# Reading a minibinder interface on a DUF35 protein

The starting design is a 63-residue minibinder that lays three strands against its target, a DUF35 domain-containing protein from Alphaproteobacteria. All structures and outcomes here come from prediction, with no binding measured.

Target sequence: MNHHMRLKYTLPEGDLMHYFAALHRGDALASECSSCGDVAYPARVLCRICGSESVGWVNLSGKATVVQRVDGRNSSYALVRFTGADTLSTVALINPSSQVSTGQLSMPPADRPGLWLTLDKILKEDAHV

Starting binder sequence: NSEVTVHKLRDADGNVVSIIVEVTGDSPETQRIIKEAERMKKELEKKYGQFVELMVFYLPEQN

Predicted starting complex, target first:
Amino acid sequence: MNHHMRLKYTLPEGDLMHYFAALHRGDALASECSSCGDVAYPARVLCRICGSESVGWVNLSGKATVVQRVDGRNSSYALVRFTGADTLSTVALINPSSQVSTGQLSMPPADRPGLWLTLDKILKEDAHV
Amino acid sequence: NSEVTVHKLRDADGNVVSIIVEVTGDSPETQRIIKEAERMKKELEKKYGQFVELMVFYLPEQN
Repeated sequence: MNHHMRLKYTLPEGDLMHYFAALHRGDALASECSSCGDVAYPARVLCRICGSESVGWVNLSGKATVVQRVDGRNSSYALVRFTGADTLSTVALINPSSQVSTGQLSMPPADRPGLWLTLDKILKEDAHV
Repeated sequence: NSEVTVHKLRDADGNVVSIIVEVTGDSPETQRIIKEAERMKKELEKKYGQFVELMVFYLPEQN
């Protein structure tokens, strides 16, 4: 099995060191535009809405709702909205056998960087709560 | 050998917001497809006026 470090991320680096550090702890550190208040996760250094470079940091809970899911041959992925974020995020799924449409940001697996979500279990009230 | 799979994730309006490229191996063909995905991301961002995420996953080879 080959394990490769990849430098072909499309996510910005450098000025986002705090975002990446938080991600490795399993914390959802988002950016908030100082001009329009747009909250982006993954964090961005440039506001997509208004083009401002004046962004701050805000901690989100890490809870997310699945918008769309795709099951690949080797992994499953989802487009999700993190609670408190105005953007959508693409995540890989830790537990793809779950069919629940909500989940929690997870610490990434050791040699697998990126956003990982653990889908919730049906532990209490269902959709009828 | 080398295999490439491309997934596109769309919002409720049908706009592509994410491109996922799964790559097994390292060949000129895989590099060409990754470059094409990068070009497609830029074209879609220009067309939509919004961010399109590109993620490239290098997977271990199977057999």

The binder's first strand rests on target Gln68, Val70 and Leu79, while its second and third strands converge on target Tyr77 and Thr90. Each variant is compared with the working design, the best so far, which is initially the starting sequence. Residues belong to the binder unless labelled as the target's.

## Contacts across the binder's strands

What follows from tyrosine in place of Arg10 and alanine in place of Ser18? Arg10, on the first strand, makes a backbone hydrogen bond to target Gln68. Ser18, on the second, touches and hydrogen-bonds to target Thr90.

Result: The variant is disfavored by the calculation and has no reliable docked position. Losing the serine hydroxyl may matter, but the two substitutions cannot be separated.

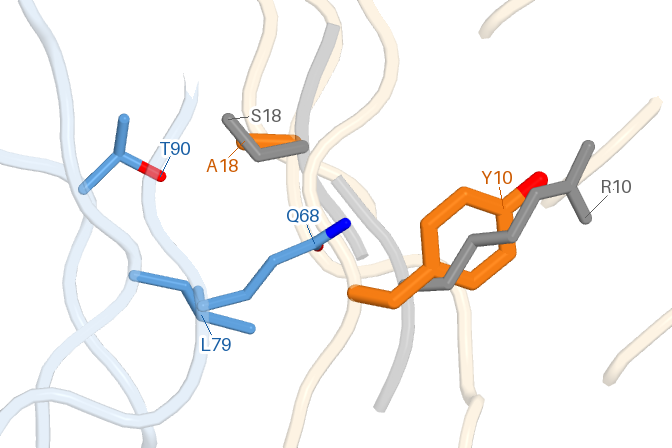
Tyrosine in place of Arg10 and alanine in place of Ser18 are overlaid on the earlier pose, with old side chains gray, new ones orange, and target Gln68, Leu79 and Thr90 blue. In every panel, a dashed line is a polar contact in that particular model; some don't hold up in repeat predictions, and the text doesn't count them.

How does the binder fare with glutamine in place of Arg10 and histidine in place of Glu53? Arg10 has its backbone bond to target Gln68, and Glu53, on the third strand, hydrogen-bonds to target Thr90.

Result: This pair is predicted to be damaging, and the binder's placement is uncertain. Histidine may substitute poorly for a carboxylate as a hydrogen-bond acceptor, though position 10 could also be responsible.

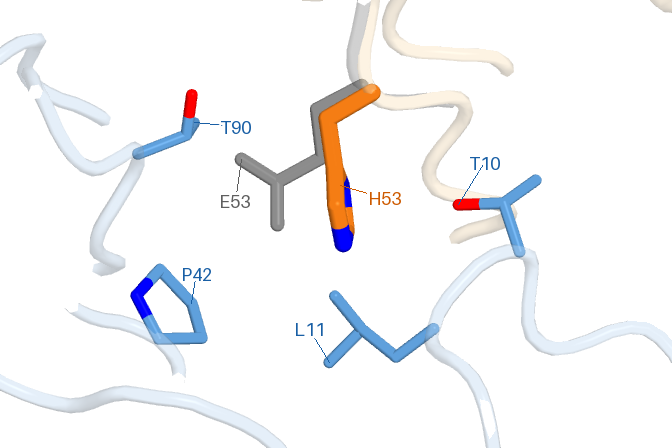
Histidine in place of Glu53 is overlaid on the earlier pose near target Thr10, Leu11, Pro42 and Thr90.

What about phenylalanine in place of His7, together with alanine in place of Ser18? His7, on the first strand, rests against target Val70, while Ser18 bonds to target Thr90.

Result: The calculation disfavors the variant and finds no convincing arrangement. Both variants containing Ala18 lose ground, which suggests a role for the hydroxyl without isolating it.

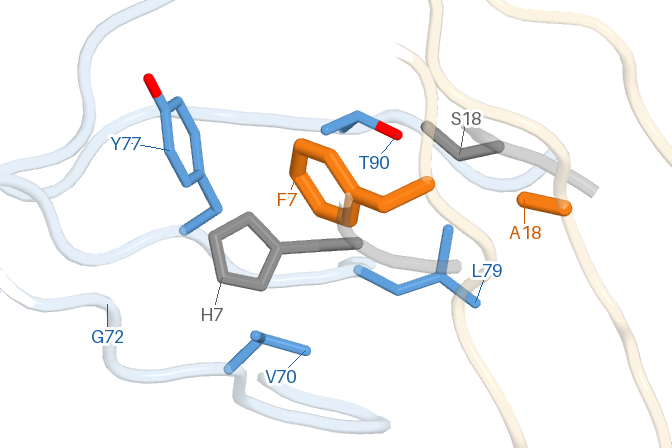
Phenylalanine in place of His7 and alanine in place of Ser18 appear with target Val70, Tyr77, Leu79 and Thr90.

## The amino terminus and the ring beside target Tyr77

What is the effect of proline in place of Ser2 and tyrosine in place of Phe57? Ser2, in the amino-terminal loop, has no lasting contact. Phe57, on the third strand, lies against target Tyr77.

Result: The variant is strongly favored by the calculation and becomes the working design, carrying both substitutions forward. Pro2 makes a backbone hydrogen bond to target Arg73, and Tyr57 touches target Leu7 as well as Tyr77. Elsewhere, Leu9 reaches target Ala78, Glu22 gains target Gly72 and a bond to the target Arg73 backbone, and Phe51 leaves target Arg48. Proline may stiffen the terminus, while tyrosine keeps the ring and adds a polar tip. Either could contribute.

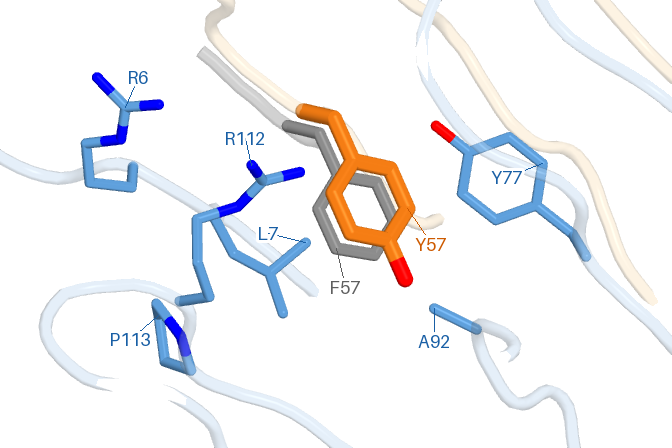
Tyrosine in place of Phe57 is shown among target Leu7, Tyr77, Ala92 and Arg112.

What happens with alanine in place of Asp11 and phenylalanine in place of Tyr57? Asp11, in a loop, only grazes target Leu79 and Leu88, whereas Tyr57 sits against target Leu7 and Tyr77.

Result: The combination is predicted to be severely damaging, leaving no dependable pose. This fits a useful role for the Tyr57 hydroxyl, although Asp11 might also help shape its loop.

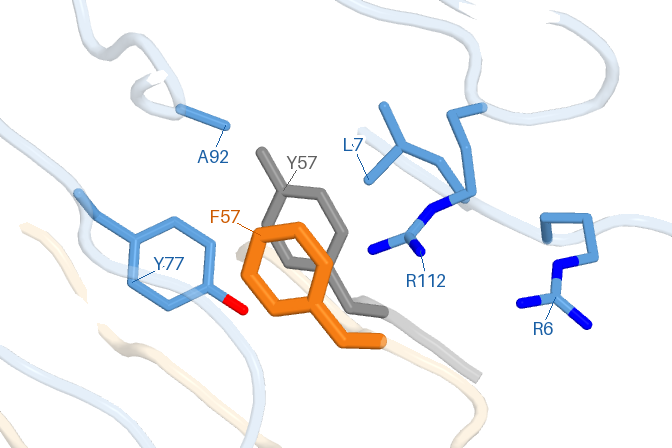
Phenylalanine in place of Tyr57 is overlaid on the earlier pose beside target Leu7, Tyr77 and Ala92.

## The target surface from Val70 to Tyr77

How does lysine in place of His7 fare, given that the histidine ring rests on target Val70?

Result: The calculation strongly disfavors it and cannot place the binder with confidence. A flexible, charged side chain probably covers the nonpolar valine less well than a compact ring does.

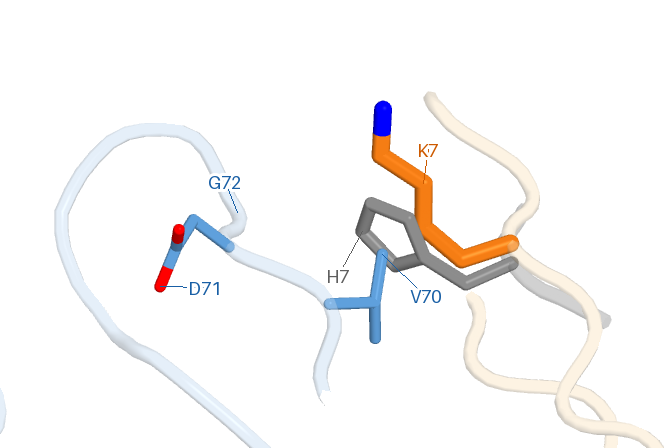
Lysine in place of His7 is shown near target Val70, Asp71 and Gly72.

What does tyrosine in place of His7 do at that same contact with target Val70?

Result: It is predicted to be damaging. Tyr7 touches target Val70, Gly72 and Tyr77 and bonds to the target Arg73 backbone, but the pose shifts. Glu22 trades target Gly72 and Arg73 for Asn74, and Tyr57 gains a bond to the target Ala92 backbone. The larger ring may compete with Glu22 for the loop, so added contacts need not mean improvement.

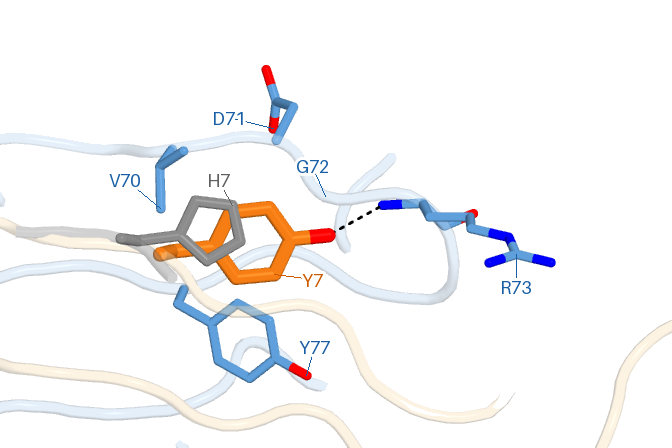
Tyrosine in place of His7 appears with target Val70, Gly72, Arg73 and Tyr77.

What follows from asparagine in place of Glu22? This second-strand glutamate touches target Gly72, Arg73 and Tyr77, hydrogen-bonding to that tyrosine and to the arginine's backbone.

Result: The substitution is strongly disfavored by the calculation, and no trustworthy pose emerges. Shorter and uncharged, asparagine probably cannot bridge the same partners.

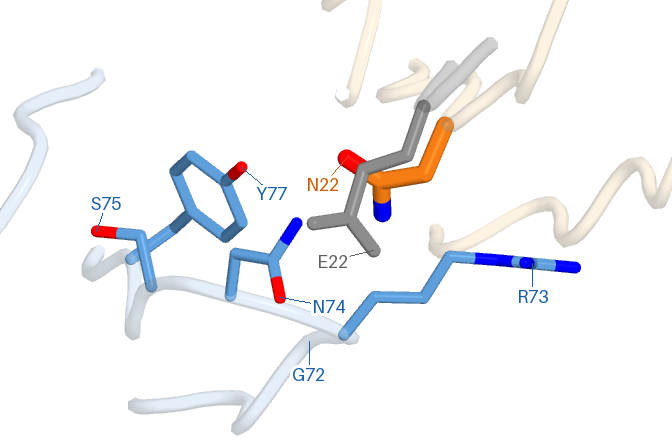
Asparagine in place of Glu22 is overlaid on the earlier pose beside target Gly72, Arg73, Asn74 and Tyr77.

## The third strand and the target's amino-terminal segment

What comes of threonine in place of Arg10 and glutamine in place of Tyr57? Arg10 bonds through its backbone to target Gln68, and Tyr57 contacts target Leu7 and Tyr77.

Result: The variant is predicted to be highly damaging, with its docking unresolved. Glutamine is polar but lacks a broad ring face, a plausible cost that cannot be separated from the loss of Arg10.

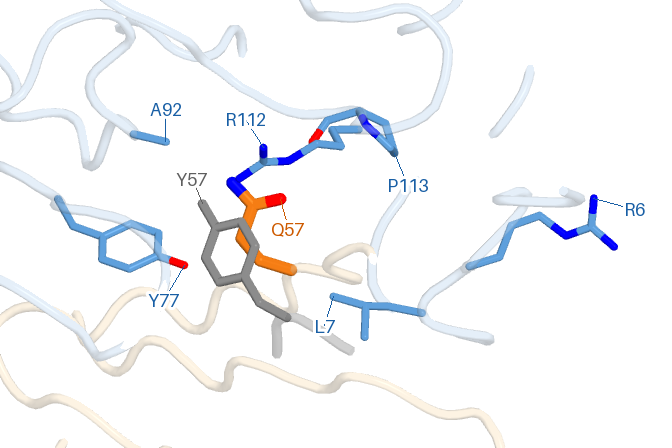
Glutamine in place of Tyr57 is shown with target Leu7, Tyr77 and Ala92.

How does the design respond to valine in place of Ile20 and phenylalanine in place of Tyr58? Ile20, on the second strand, spans target Tyr77 and Thr90. Tyr58, on the third, lies against target Arg6, and their backbones hydrogen-bond.

Result: The calculation strongly disfavors the pair. Val20 keeps only target Tyr77, and Phe58 merely brushes target His3 and His4. Some contacts form elsewhere, but Pro2 and Glu22 lose contacts with target Arg73. The shorter aliphatic chain, the missing hydroxyl or both may be responsible.

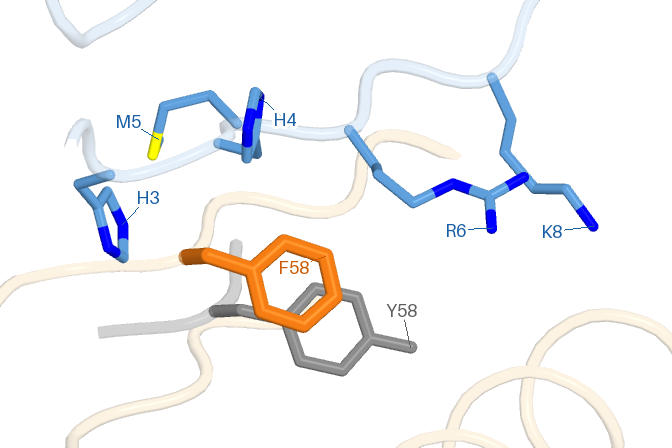
Phenylalanine in place of Tyr58 appears near target His3, His4 and Arg6.

What about aspartate in place of Tyr58 alone, where the tyrosine has both packing and backbone pairing with target Arg6?

Result: This is predicted to be very damaging. Asp58 retains both kinds of contact, so local contacts do not explain the outcome. Farther away, Pro2 loses its bond to target Arg73, Leu9 leaves target Ala78 and Glu22 leaves target Gly72, suggesting a looser overall fit.

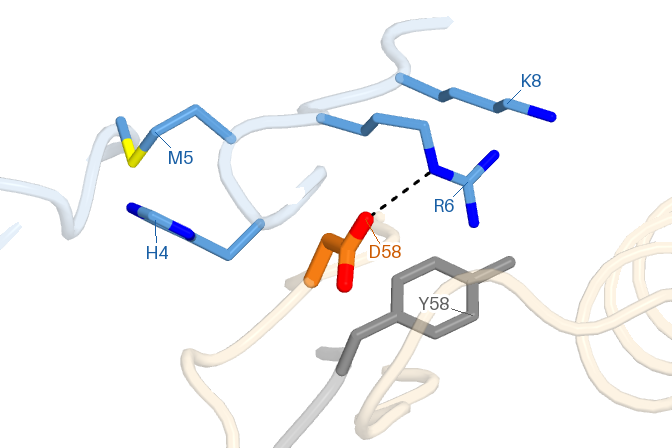
Aspartate in place of Tyr58 is shown beside target Met5, Arg6 and Lys8.

How does tryptophan in place of Tyr58 affect the pairing with target Arg6?

Result: Tryptophan is strongly disfavored by the calculation. It still touches target Arg6, but the backbone bond disappears, and Glu22 no longer rests against target Arg73. Taken together, the variants here suggest a preference for tyrosine's particular size and polar tip.

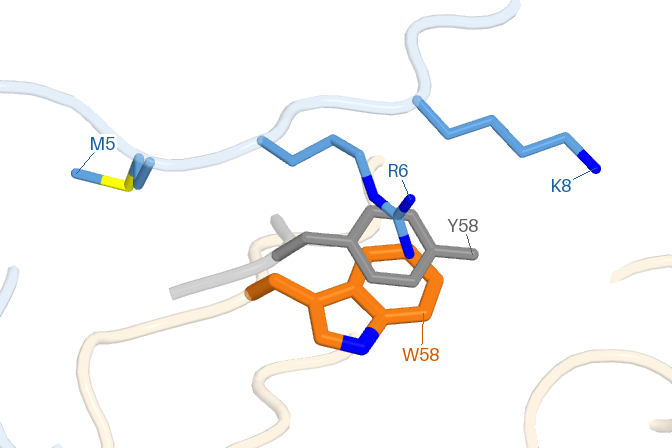
Tryptophan in place of Tyr58 appears with target Met5, Arg6 and Lys8.

What is the effect of leucine in place of Lys41 and leucine in place of Tyr57? Lys41, in the helix, touches target Thr10, while Tyr57 meets target Leu7 and Tyr77.

Result: The pair is predicted to be damaging. Leu41 makes no consistent contact, and Leu57 keeps only target Tyr77. Backbone bonds from Leu54, Val56 and Tyr58 to target Thr10, Lys8 and Arg6, respectively, are lost. Either original side chain may help hold this target segment alongside the third strand.

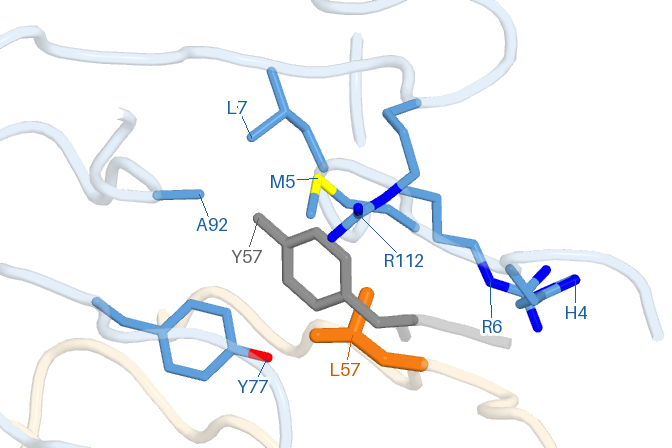
Leucine in place of Tyr57 is shown among target Arg6, Leu7, Tyr77 and Ala92.

What happens with tryptophan in place of Val56, a third-strand residue whose backbone pairs with that of target Lys8?

Result: The calculation strongly disfavors the variant and yields no reliable complex. Valine suits a strand, and a bulky indole may disturb the strand or crowd its neighbors.

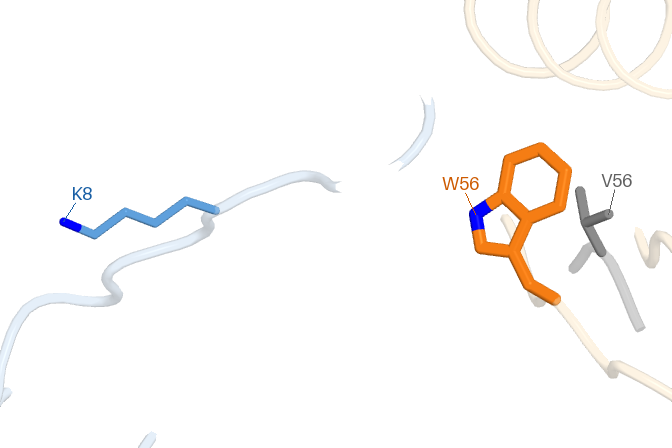
Tryptophan in place of Val56 appears beside target Lys8.

## The first strand and the target's Arg73 loop

What follows from glutamate in place of Thr5 and phenylalanine in place of Leu9? Both lie on the first strand, where Thr5 hydrogen-bonds to target Arg73 and Leu9 contacts target Gln68, Val70, Ala78 and Leu79.

Result: The pair is predicted to be advantageous, and both substitutions enter the working design. Glu5 touches target Gly72 and Arg73, forming a salt bridge with the arginine and a hydrogen bond to its backbone. Phe9 keeps leucine's partners and adds target Arg69, Tyr77 and Thr90. As the pose shifts, His7 reaches target Tyr77, Glu22 moves toward target Asn74, and Val17 leaves target Leu79. Broader nonpolar coverage and charge pairing are both plausible contributors.

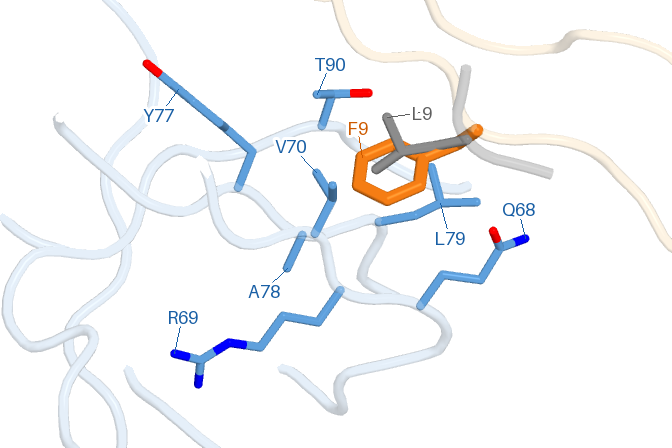
Phenylalanine in place of Leu9 is shown with target Gln68, Val70, Tyr77, Leu79 and Thr90.

How does arginine in place of Thr24 fare, at a loop position that only skims target Asn74?

Result: It is favored by the calculation and joins the working design. Arg24 also only skims target Asn74, so its own contacts do not explain the gain. Glu3 and Tyr58 gain backbone bonds to target Asn74 and Arg112, respectively. The Pro2 bond and Glu5 salt bridge to target Arg73 disappear, as does a Glu22 bond to the target Ser75 backbone.

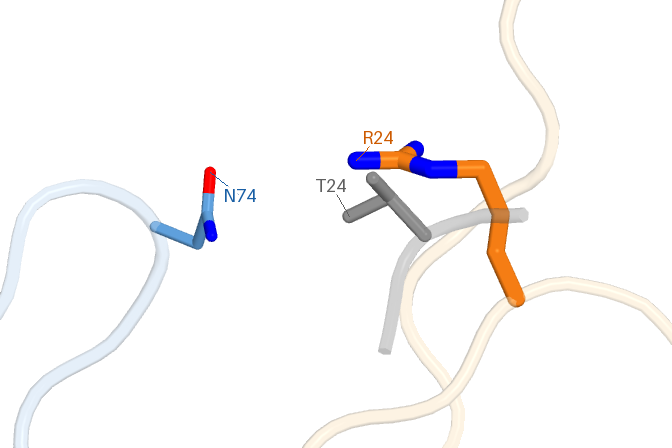
Arginine in place of Thr24 appears beside target Asn74.

## The interface as a whole

The best design overall carries Pro2, Glu5, Phe9, Arg24 and Tyr57. The calculation strongly favors it over the start and models its interface with confidence.

Final binder sequence: NPEVEVHKFRDADGNVVSIIVEVRGDSPETQRIIKEAERMKKELEKKYGQFVELMVYYLPEQN

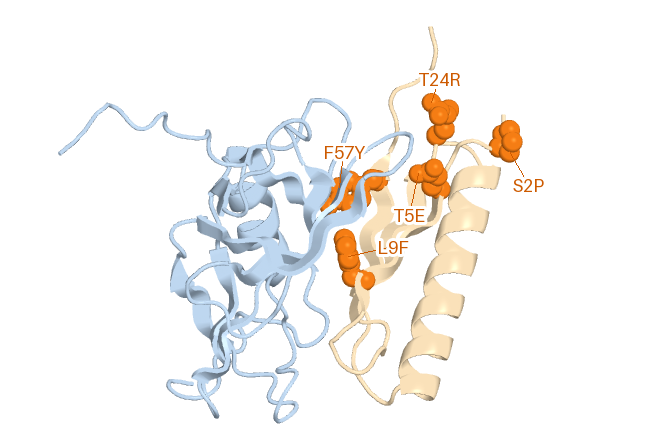
The whole final complex shows the target in pale blue and the binder in pale orange, with side chains that differ from the start as orange spheres.

The predictions favor nonpolar coverage of target Val70, Tyr77, Leu79 and Thr90, supplied by Phe9, Ile20 and Met55, with a compact histidine at position 7. They also favor tyrosine at positions 57 and 58. In the final model, Tyr57 touches target Tyr77, Ala92 and Trp116 and bonds to the backbones of target Ala92 and Leu115. Positions 9, 20 and 57 change only alongside others, however, and Met55 is never varied.

Around this core, the favored design offers hydrogen-bond partners: Glu22 for target Asn74 and Tyr77, Glu5 for the target Arg73 backbone, and Ser18 and Glu53 for target Thr90. Arginine is preferred to threonine at position 24, for reasons that remain unclear.

The predictions argue most directly against lysine or tyrosine at position 7, asparagine at 22, tryptophan at 56, and aspartate or tryptophan at 58. With less certainty, they also discourage replacing Arg10 or Tyr57, or removing the polar partners of target Thr90.